Scientist: How does an antibody grip a helical surface where exposed aromatic rings sit beside a run of acidic side chains, with arginines on either side? That is the problem posed by this winged helix-turn-helix domain-containing protein from an Acidobacteriota bacterium.

The target is: MVIQQIGETAGRIWHTLDEEGELRVSTLKRQVDVPEPIVYMALGWLAREDKLEVKPQGRTFVVRLK

The starting antibody Fv is: VH: QVQLVQSGAEVKKPGSSVKVSCKASGGTSSKNPISWVRQAPGQGLEWMGWITIISGRTNYAQKFQGRVIITADESSNTAYMELNSLKSEDTAVYYCAKRDLGSGYGSYRDGIFGLNIWGQGTMVTVSS VL: DIVLTQTPLSLPVSLGDQASISCRSSQSLVDERGIPRAHWYLQKPGQSPKLLIYKMSNRFSGVPDRFSGSGSGTDFTLKISRVEAEDLGVYFCSQKLSRGIYTFGAGTKLELK

This is the structural model for those sequences.
């Protein structure tokens, strides 16, 4: 269940970035409407698959597709 | 299942403005951008722009830049399209549409692409 | 902007005929990720457009298997193996590249002879 939710959230994040471009993680959290830990695990999933650029911006992160 | 419900038909005079609403209902997980597409009588589809409801970011087709204002109200899950300085050639059905991704476990290539959710359309007639 | 050129603009048919509609893009719609970003919509009289095929060849939910899509990066085709009355209407090809805007072809009216 949790792993399925992580995978689905990773897919939703990918499609969101594909459509909208670079976003702050805070915007992604609101977009996908799942618990915050799931968002970060899904970002890690995409990063491990080499699909994601993650850049520090102040005290937060911005993300985009490679 | 997400549904898009638009405001009713409008008759406007040249030089005026129109504001059409599009409320997303029937689901809370789909916060994808809402696009506006118009179709003049007997003509094809013309994409006008989109808005991300969450962030308020907009993207406009060059043809409409400067005349169209797309806004959103996150609390009511409603997008608005305002077209200013109306001319008779702006007579058209105005649709809102969005992409509902469907489901897919880690399979980003298998998600639904394209505008699969459409509002019912709003006829805007511009006549003197 | 990416320009999509549909041919033909009008396609008279008899029920049961095969139909073929072509769309040509001013740029490749297969991106660096190998994703074909071309789609087909059907608009029946008096209705909103409906997604028919996405990513060049994938039928949307509920679309009969008599519809098929194929193509290359710049040329793609919608085929209907046996036209039925419910298939009549206007077909639009469409594209949306990553982070890009949507554009549509001019439409092909599928109508009875």
């Amino acid at each position: 269940m949790v792993i399925q939710q992580i995978g689905e959230t990773a897919g939703r994040i990918w499609h969101t970035l594909d459509e909208e471009g670079e976003l702050r993680v805070s915007t992604l959290k609101r977009q996908v409407d799942v618990p915050e830990p799931i968002v970060y695990m899904a970002l890690g999933w995409l990063a491990r698959e080499d699909k994601l650029e993650v850049k520090p911006q102040g005290r937060t992160f911005v993300v985009r597709l490679k | 299942q997400v549904q898009l419900v638009q405001s009713g038909a409008e008759v406007k005079k040249p030089g005026s403005s129109v504001k059409v609403s599009c409320k997303a209902s029937g689901g809370t997980s789909s916060k994808n951008p809402i696009s506006w597409v118009r179709q003049a009588p007997g003509q094809g589809l013309e994409w006008m722009g989109w808005i991300t409801i969450i962030s308020g970011r907009t993207n406009y087709a060059q043809k409409f830049q400067g005349r169209v204002i797309i806004t959103a109200d996150e609390s009511s899950n409603t997008a608005y399209m305002e077209l200013n300085s109306l001319k008779s050639e702006d007579t058209a059905v105005y649709y809102c549409a969005k992409r509902d991704l469907g489901s897919g476990y880690g399979s980003y290539r298998d998600g639904i692409f394209g505008l699969n959710i459409w509002g019912q359309g709003t006829m805007v007639t511009v006549s003197s | 902007d990416i320009v999509l050129t549909q041919t033909p603009l009008s396609l008279p048919v008899s029920l049961g005929d095969q139909a073929s509609i072509s769309c040509r893009s001013s740029q490749s719609l297969v991106d660096e990720r190998g994703i074909p970003r071309a789609h087909w919509y059907l608009q029946k009289p008096g209705q909103s457009p409906k997604l028919l095929i996405y990513k060049m060849s994938n039928r949307f939910s509920g679309v009969p298997d008599r519809f098929s899509g194929s193509g290359s990066g710049t040329d793609f085709t919608l085929k209907i193996s046996r036209v039925e009355a419910e298939d009549l209407g206007v077909y639009f090809c469409s594209q949306k590249l990553s982070r890009g805007i949507y554009t549509f072809g001019a439409g092909t009216k599928l109508e009875l002879k």

Colleague: Every structure and binding outcome here comes from computation, not experiment. Numbering runs sequentially along each chain. Initially, heavy-chain CDR-H3 covers target W14 and H15, CDR-H1 and CDR-H2 meet target E20, and the light chain surrounds target D18.

Scientist: Would heavy-chain L101F make a stronger or weaker candidate?

Colleague: Stronger, by prediction, so it becomes the best design so far. In CDR-H3, leucine lies against target R12 and H15, while phenylalanine meets H15 and T16. Its flat ring may fit the histidine better.

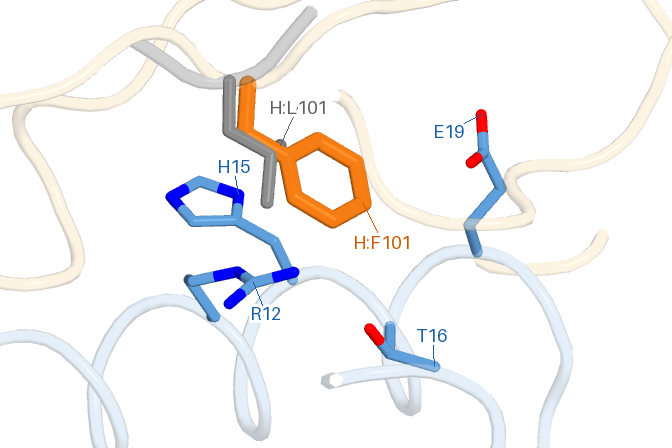
Heavy-chain L101F near target R12, H15, T16 and E19, with the old side chain gray, the new orange and target residues blue. Each close-up shows one of several predicted models, with close polar atoms joined by dashes; the text goes by what most predictions agree on, which may be fewer bonds.

Scientist: Do heavy-chain N32R and P33D improve on that?

Colleague: No, predicted binding is worse. In CDR-H1, arginine loses asparagine's slight contact with target Q31, and aspartate puts a negative charge beside target E20, where proline rests. Repulsion may explain why heavy-chain W50 and R57 also lose contacts with E20.

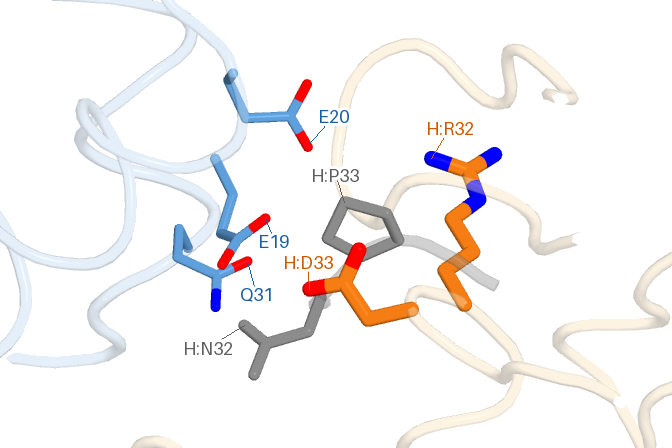
Heavy-chain P33D and N32R with target E19, E20 and Q31.

Scientist: Tighter or looser after heavy-chain P33E, S55R and G104S?

Colleague: Looser, in the model. Glutamate trades proline's contact with target E20 for a place near the like-charged E19, a plausible penalty. Heavy-chain positions 55 and 104 only graze the target before and after.

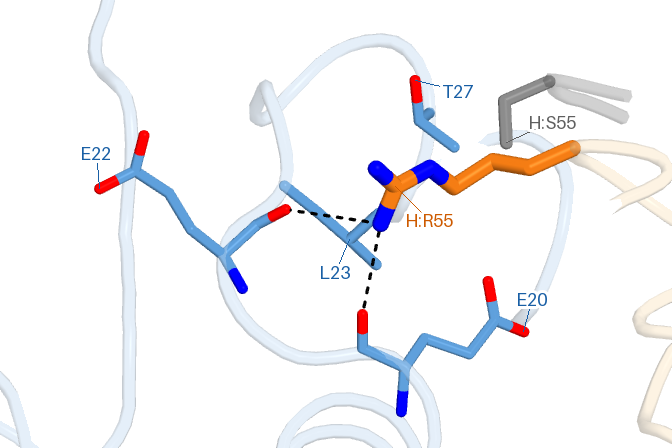
Heavy-chain S55R with target E20, E22, L23 and T27.

Scientist: Tell me whether heavy-chain G111L with light-chain R37H affects binding.

Colleague: It seems to: predicted binding weakens greatly. Beforehand, the glycine skims target H15 and the arginine forms a salt bridge with target D18. The new design cannot be placed reliably on the target, so its contacts offer no explanation.

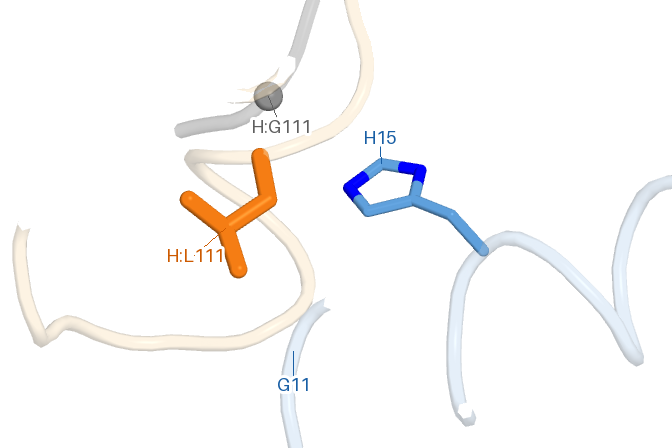
Heavy-chain G111L with target G11 and H15.

Scientist: Do heavy-chain I54Y, S55N and Y108I hurt or help?

Colleague: They hurt predicted binding, and the antibody shifts. Heavy-chain position 54 moves from target T27 and R30 to R12 and V32, while the asparagine bonds to the backbone of target Q31. At heavy-chain 108, tyrosine's contacts with target G11, W14, H15, L46 and K51 give way to a backbone hydrogen bond with E49, probably a poor exchange.

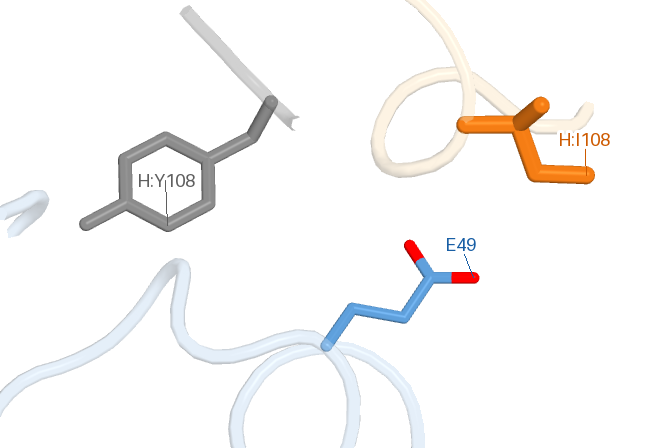
Heavy-chain Y108I near target E49, with the old binder laid onto the new pose.

Scientist: Is a design with heavy-chain F101M and Y108F plus light-chain I35W stronger or weaker?

Colleague: Weaker, the prediction says. Methionine retains target H15 and T16 and adds E19, and tryptophan meets target W14 as isoleucine does. Phenylalanine lacks tyrosine's hydroxyl and loses the hydrogen bond to target K51, which may contribute.

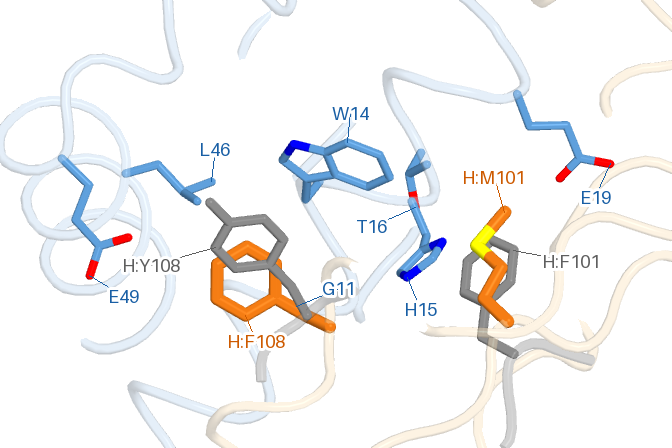
Heavy-chain Y108F and F101M with target W14, H15, T16 and L46.

Scientist: Does binding improve with heavy-chain S30T, I54V and G104L?

Colleague: Yes, predicted binding goes up, and all three carry forward. Where glycine only brushes target E8, leucine lies across G11, R12 and H15, plausibly burying more of the helix. Valine keeps target T27 and R30 and adds Q31, while heavy-chain position 30 makes no lasting contact either way. Their separate effects are unknown.

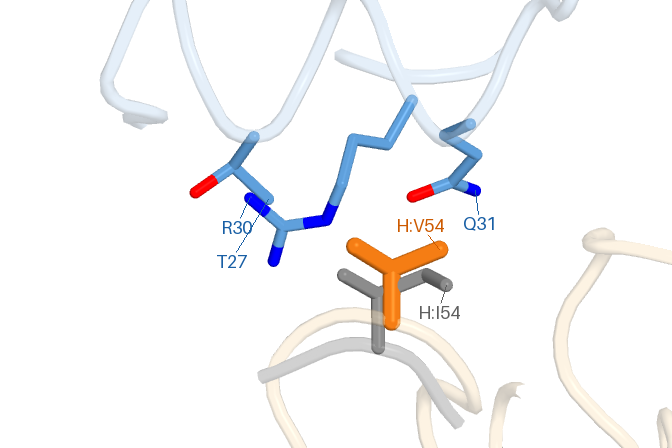
Heavy-chain I54V with target T27, R30 and Q31.

Scientist: Tighter or looser with light-chain R99N?

Colleague: Neither, really, in the model, so it is not kept. This CDR-L3 residue still touches target G21, adding E20 and a backbone hydrogen bond with D18. The extra contacts bring no evident gain.

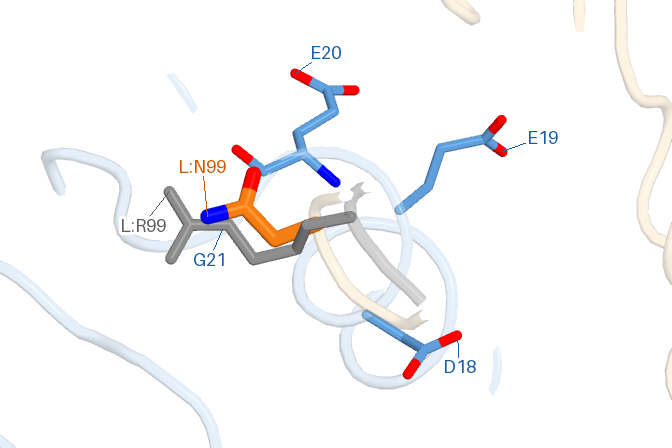
Light-chain R99N with target D18, E19, E20 and G21.

Scientist: Do heavy-chain F101I and R109G affect binding?

Colleague: Apparently: modelled binding weakens. Isoleucine touches target R12 and H15 just as phenylalanine does, and glycine removes a positive charge near target K51, so the contacts don't explain it. Losing the ring or loosening CDR-H3 might.

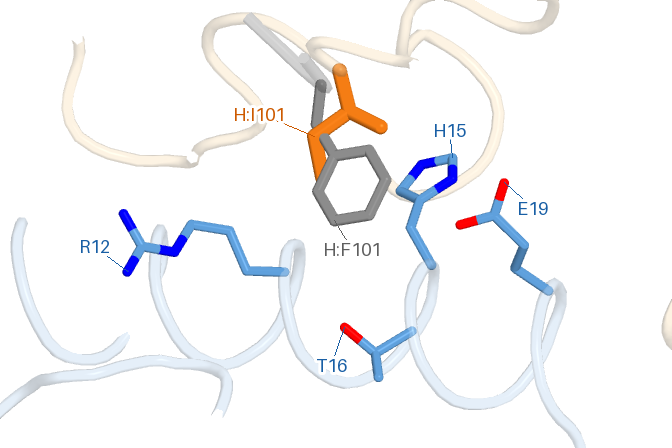
Heavy-chain F101I with target R12, H15, T16 and E19.

Scientist: Say whether heavy-chain T28Y with light-chain S98Q hurts or helps.

Colleague: Neither, by prediction, and the best design so far stands. Tyrosine makes fuller contact with target R12 than threonine, while glutamine gives up serine's hydrogen bonds to target D18. Gain and loss may cancel.

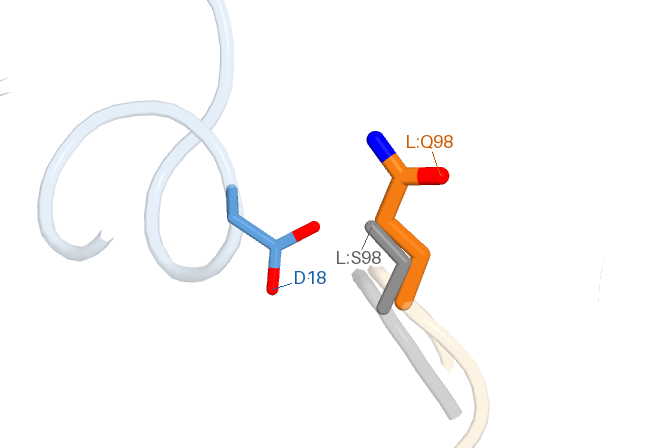
Light-chain S98Q with target D18.

Scientist: Would heavy-chain V54N with light-chain S98Y be stronger or weaker?

Colleague: Much weaker, as computed. Valine's packing against target T27, R30 and Q31 becomes hydrogen bonding with R30 and Q31, and tyrosine loses serine's bonds to target D18. The glutamine design loses those too without a net penalty, so I suspect the lost packing or tyrosine's bulk.

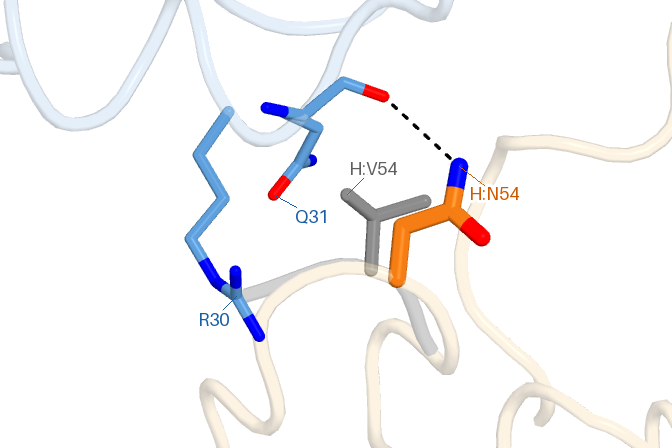
Heavy-chain V54N near target R30 and Q31, with the old binder laid onto the new pose.

Scientist: Do heavy-chain S103T and Y105D make it bind better?

Colleague: No, predicted binding stays about the same, and neither is kept. Threonine loses serine's faint contact with target E8, and aspartate only grazes E8 where tyrosine rests on target Q4. This edge of the site seems tolerant.

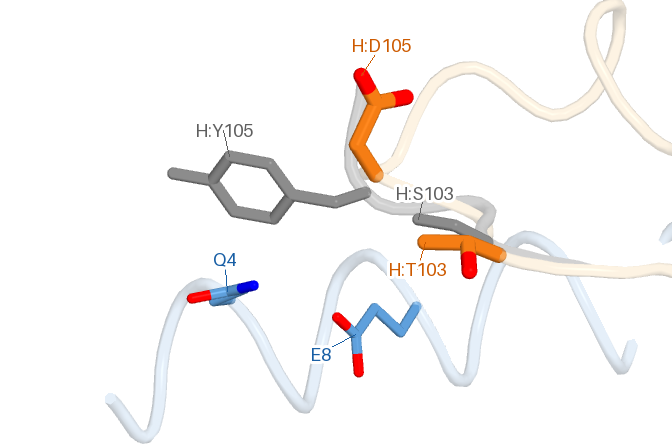
Heavy-chain Y105D and S103T with target Q4 and E8.

Scientist: Tighter or looser after heavy-chain Y105F, G111I and F113S?

Colleague: Looser, by prediction. The new phenylalanine keeps target Q4 and adds E8, and isoleucine presses on target H15, which glycine only skims. But serine loses the old ring's contact with H15, and heavy-chain R99 and L104 stop packing there too. Poorer cover of the histidine may outweigh the gains.

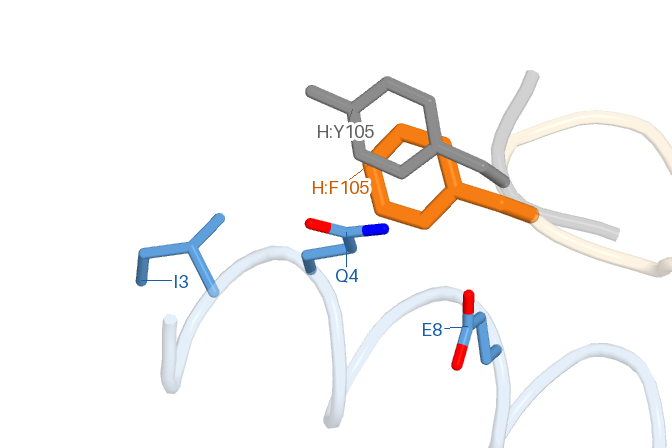
Heavy-chain Y105F with target I3, Q4 and E8.

Scientist: Tell me whether heavy-chain P33L and R99T affect binding.

Colleague: They seem to: predicted binding improves, making this the best design so far. Leucine spans target E19 and E20, where proline meets only E20. Threonine gives up arginine's contacts with target H15 and its salt bridge to E19, but heavy-chain T30, K31 and N32 gain hydrogen bonds to target R12, Q31 and E19, respectively. Together, the substitutions may let CDR-H1 settle closer.

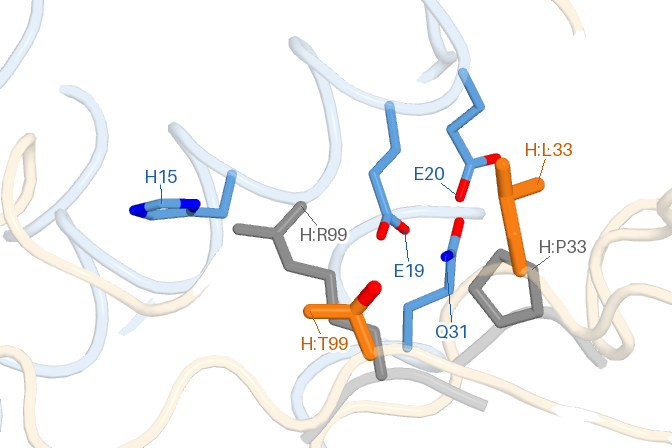
Heavy-chain P33L and R99T with target H15, E19, E20 and Q31.

Scientist: Does heavy-chain V54I with light-chain R37S hurt or help?

Colleague: It hurts predicted binding badly. Isoleucine keeps valine's contacts with target T27, R30 and Q31, whereas serine loses the salt bridge to target D18, and several heavy-chain hydrogen bonds disappear. Since earlier designs accommodate that isoleucine, the missing arginine is the likelier cause.

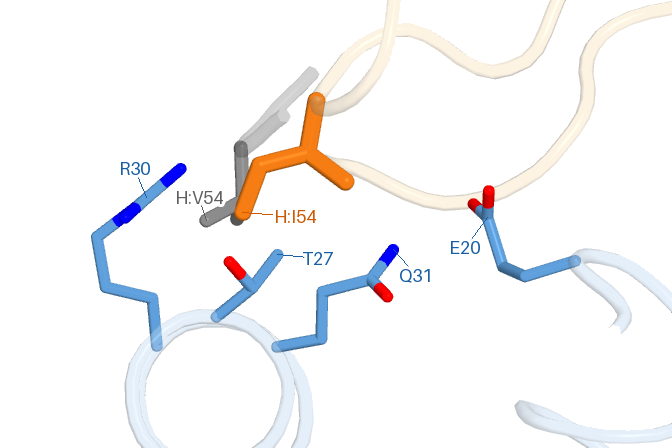
Heavy-chain V54I with target E20, T27, R30 and Q31.

Scientist: Would heavy-chain S29R and T52D give a stronger or weaker candidate?

Colleague: Far weaker, in the model. Arginine, like serine, only brushes target R12. Aspartate replaces threonine's packing against target E20 with a like charge, and heavy-chain K31 and N32 lose hydrogen bonds. Repulsion is a reasonable inference, despite new salt bridges elsewhere.

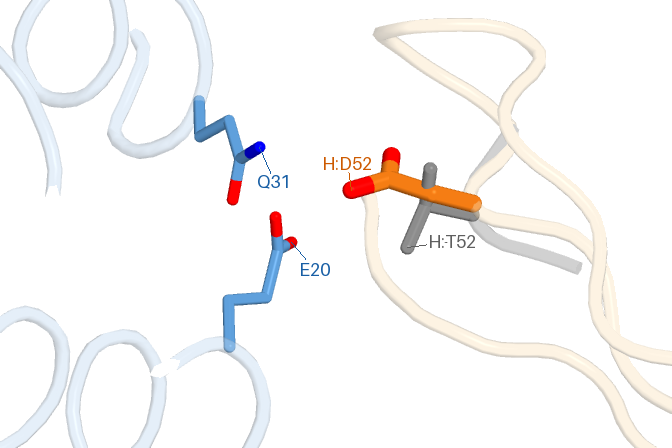
Heavy-chain T52D near target E20 and Q31, with the old binder laid onto the new pose.

Scientist: Is binding better with heavy-chain L33I, L104R and F113N?

Colleague: No, it is predicted to be worse. Isoleucine keeps target E19 and E20 and adds a backbone hydrogen bond. Arginine, however, loses leucine's fit against target G11, R12 and H15, and asparagine loses phenylalanine's against W14 and H15. That face probably prefers nonpolar partners.

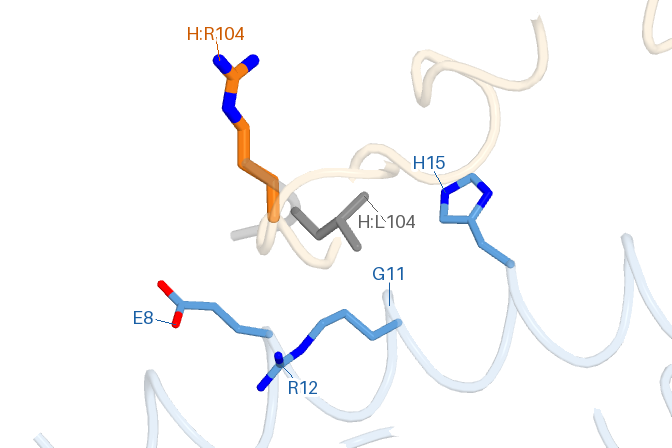
Heavy-chain L104R with target E8, G11, R12 and H15.

Scientist: Tighter or looser after heavy-chain R109N and light-chain R33Y?

Colleague: Neither, as modelled, so they are not kept. Asparagine removes a like charge near target K51 and touches W14. Tyrosine retains target L65 and K66 but loses arginine's salt bridge to D18. These effects may offset each other.

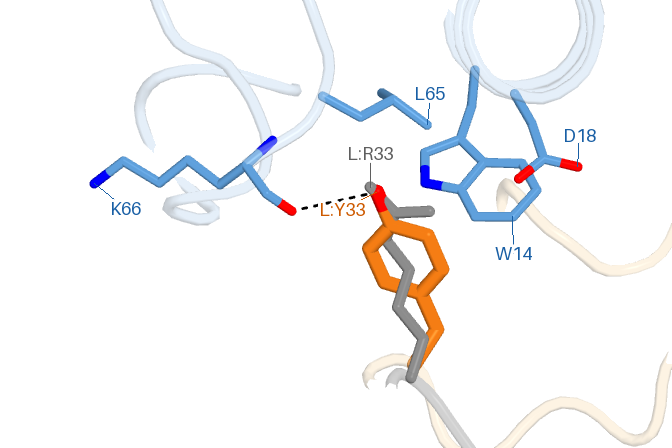
Light-chain R33Y with target W14, D18, L65 and K66.

Scientist: Which design is best overall?

Colleague: The one with heavy-chain S30T, P33L, I54V, R99T, L101F and G104L, and an unchanged light chain. It is predicted to bind far better than the start, with a confidently modelled interface.

Its sequence is: VH: QVQLVQSGAEVKKPGSSVKVSCKASGGTSTKNLISWVRQAPGQGLEWMGWITIVSGRTNYAQKFQGRVIITADESSNTAYMELNSLKSEDTAVYYCAKTDFGSLYGSYRDGIFGLNIWGQGTMVTVSS VL: DIVLTQTPLSLPVSLGDQASISCRSSQSLVDERGIPRAHWYLQKPGQSPKLLIYKMSNRFSGVPDRFSGSGSGTDFTLKISRVEAEDLGVYFCSQKLSRGIYTFGAGTKLELK

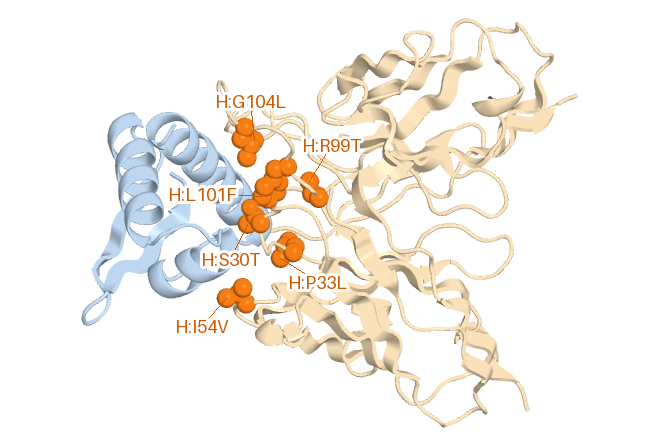
The whole final complex, target pale blue and binder pale orange, with side chains that differ from the start as orange spheres.

Scientist: So what does this target want from a binder?

Colleague: The predictions favor aromatic and nonpolar cover over target G11, W14 and H15, supplied by heavy-chain F101, L104, Y108 and F113. Only phenylalanine at 101 shows its benefit in isolation, so the other preferences are inferred from combined substitutions.

They also favor uncharged packing against target E19 and E20, from heavy-chain L33 and T52, and a compact nonpolar residue such as heavy-chain V54 against target T27, R30 and Q31. At target D18, they favor a positive partner in light-chain R37, whose salt bridge seems harder to spare than that of light-chain R33.

They argue against acidic residues at heavy-chain 33 or 52, polar replacements at heavy-chain 113, swapping out heavy-chain Y108, and removing light-chain R37.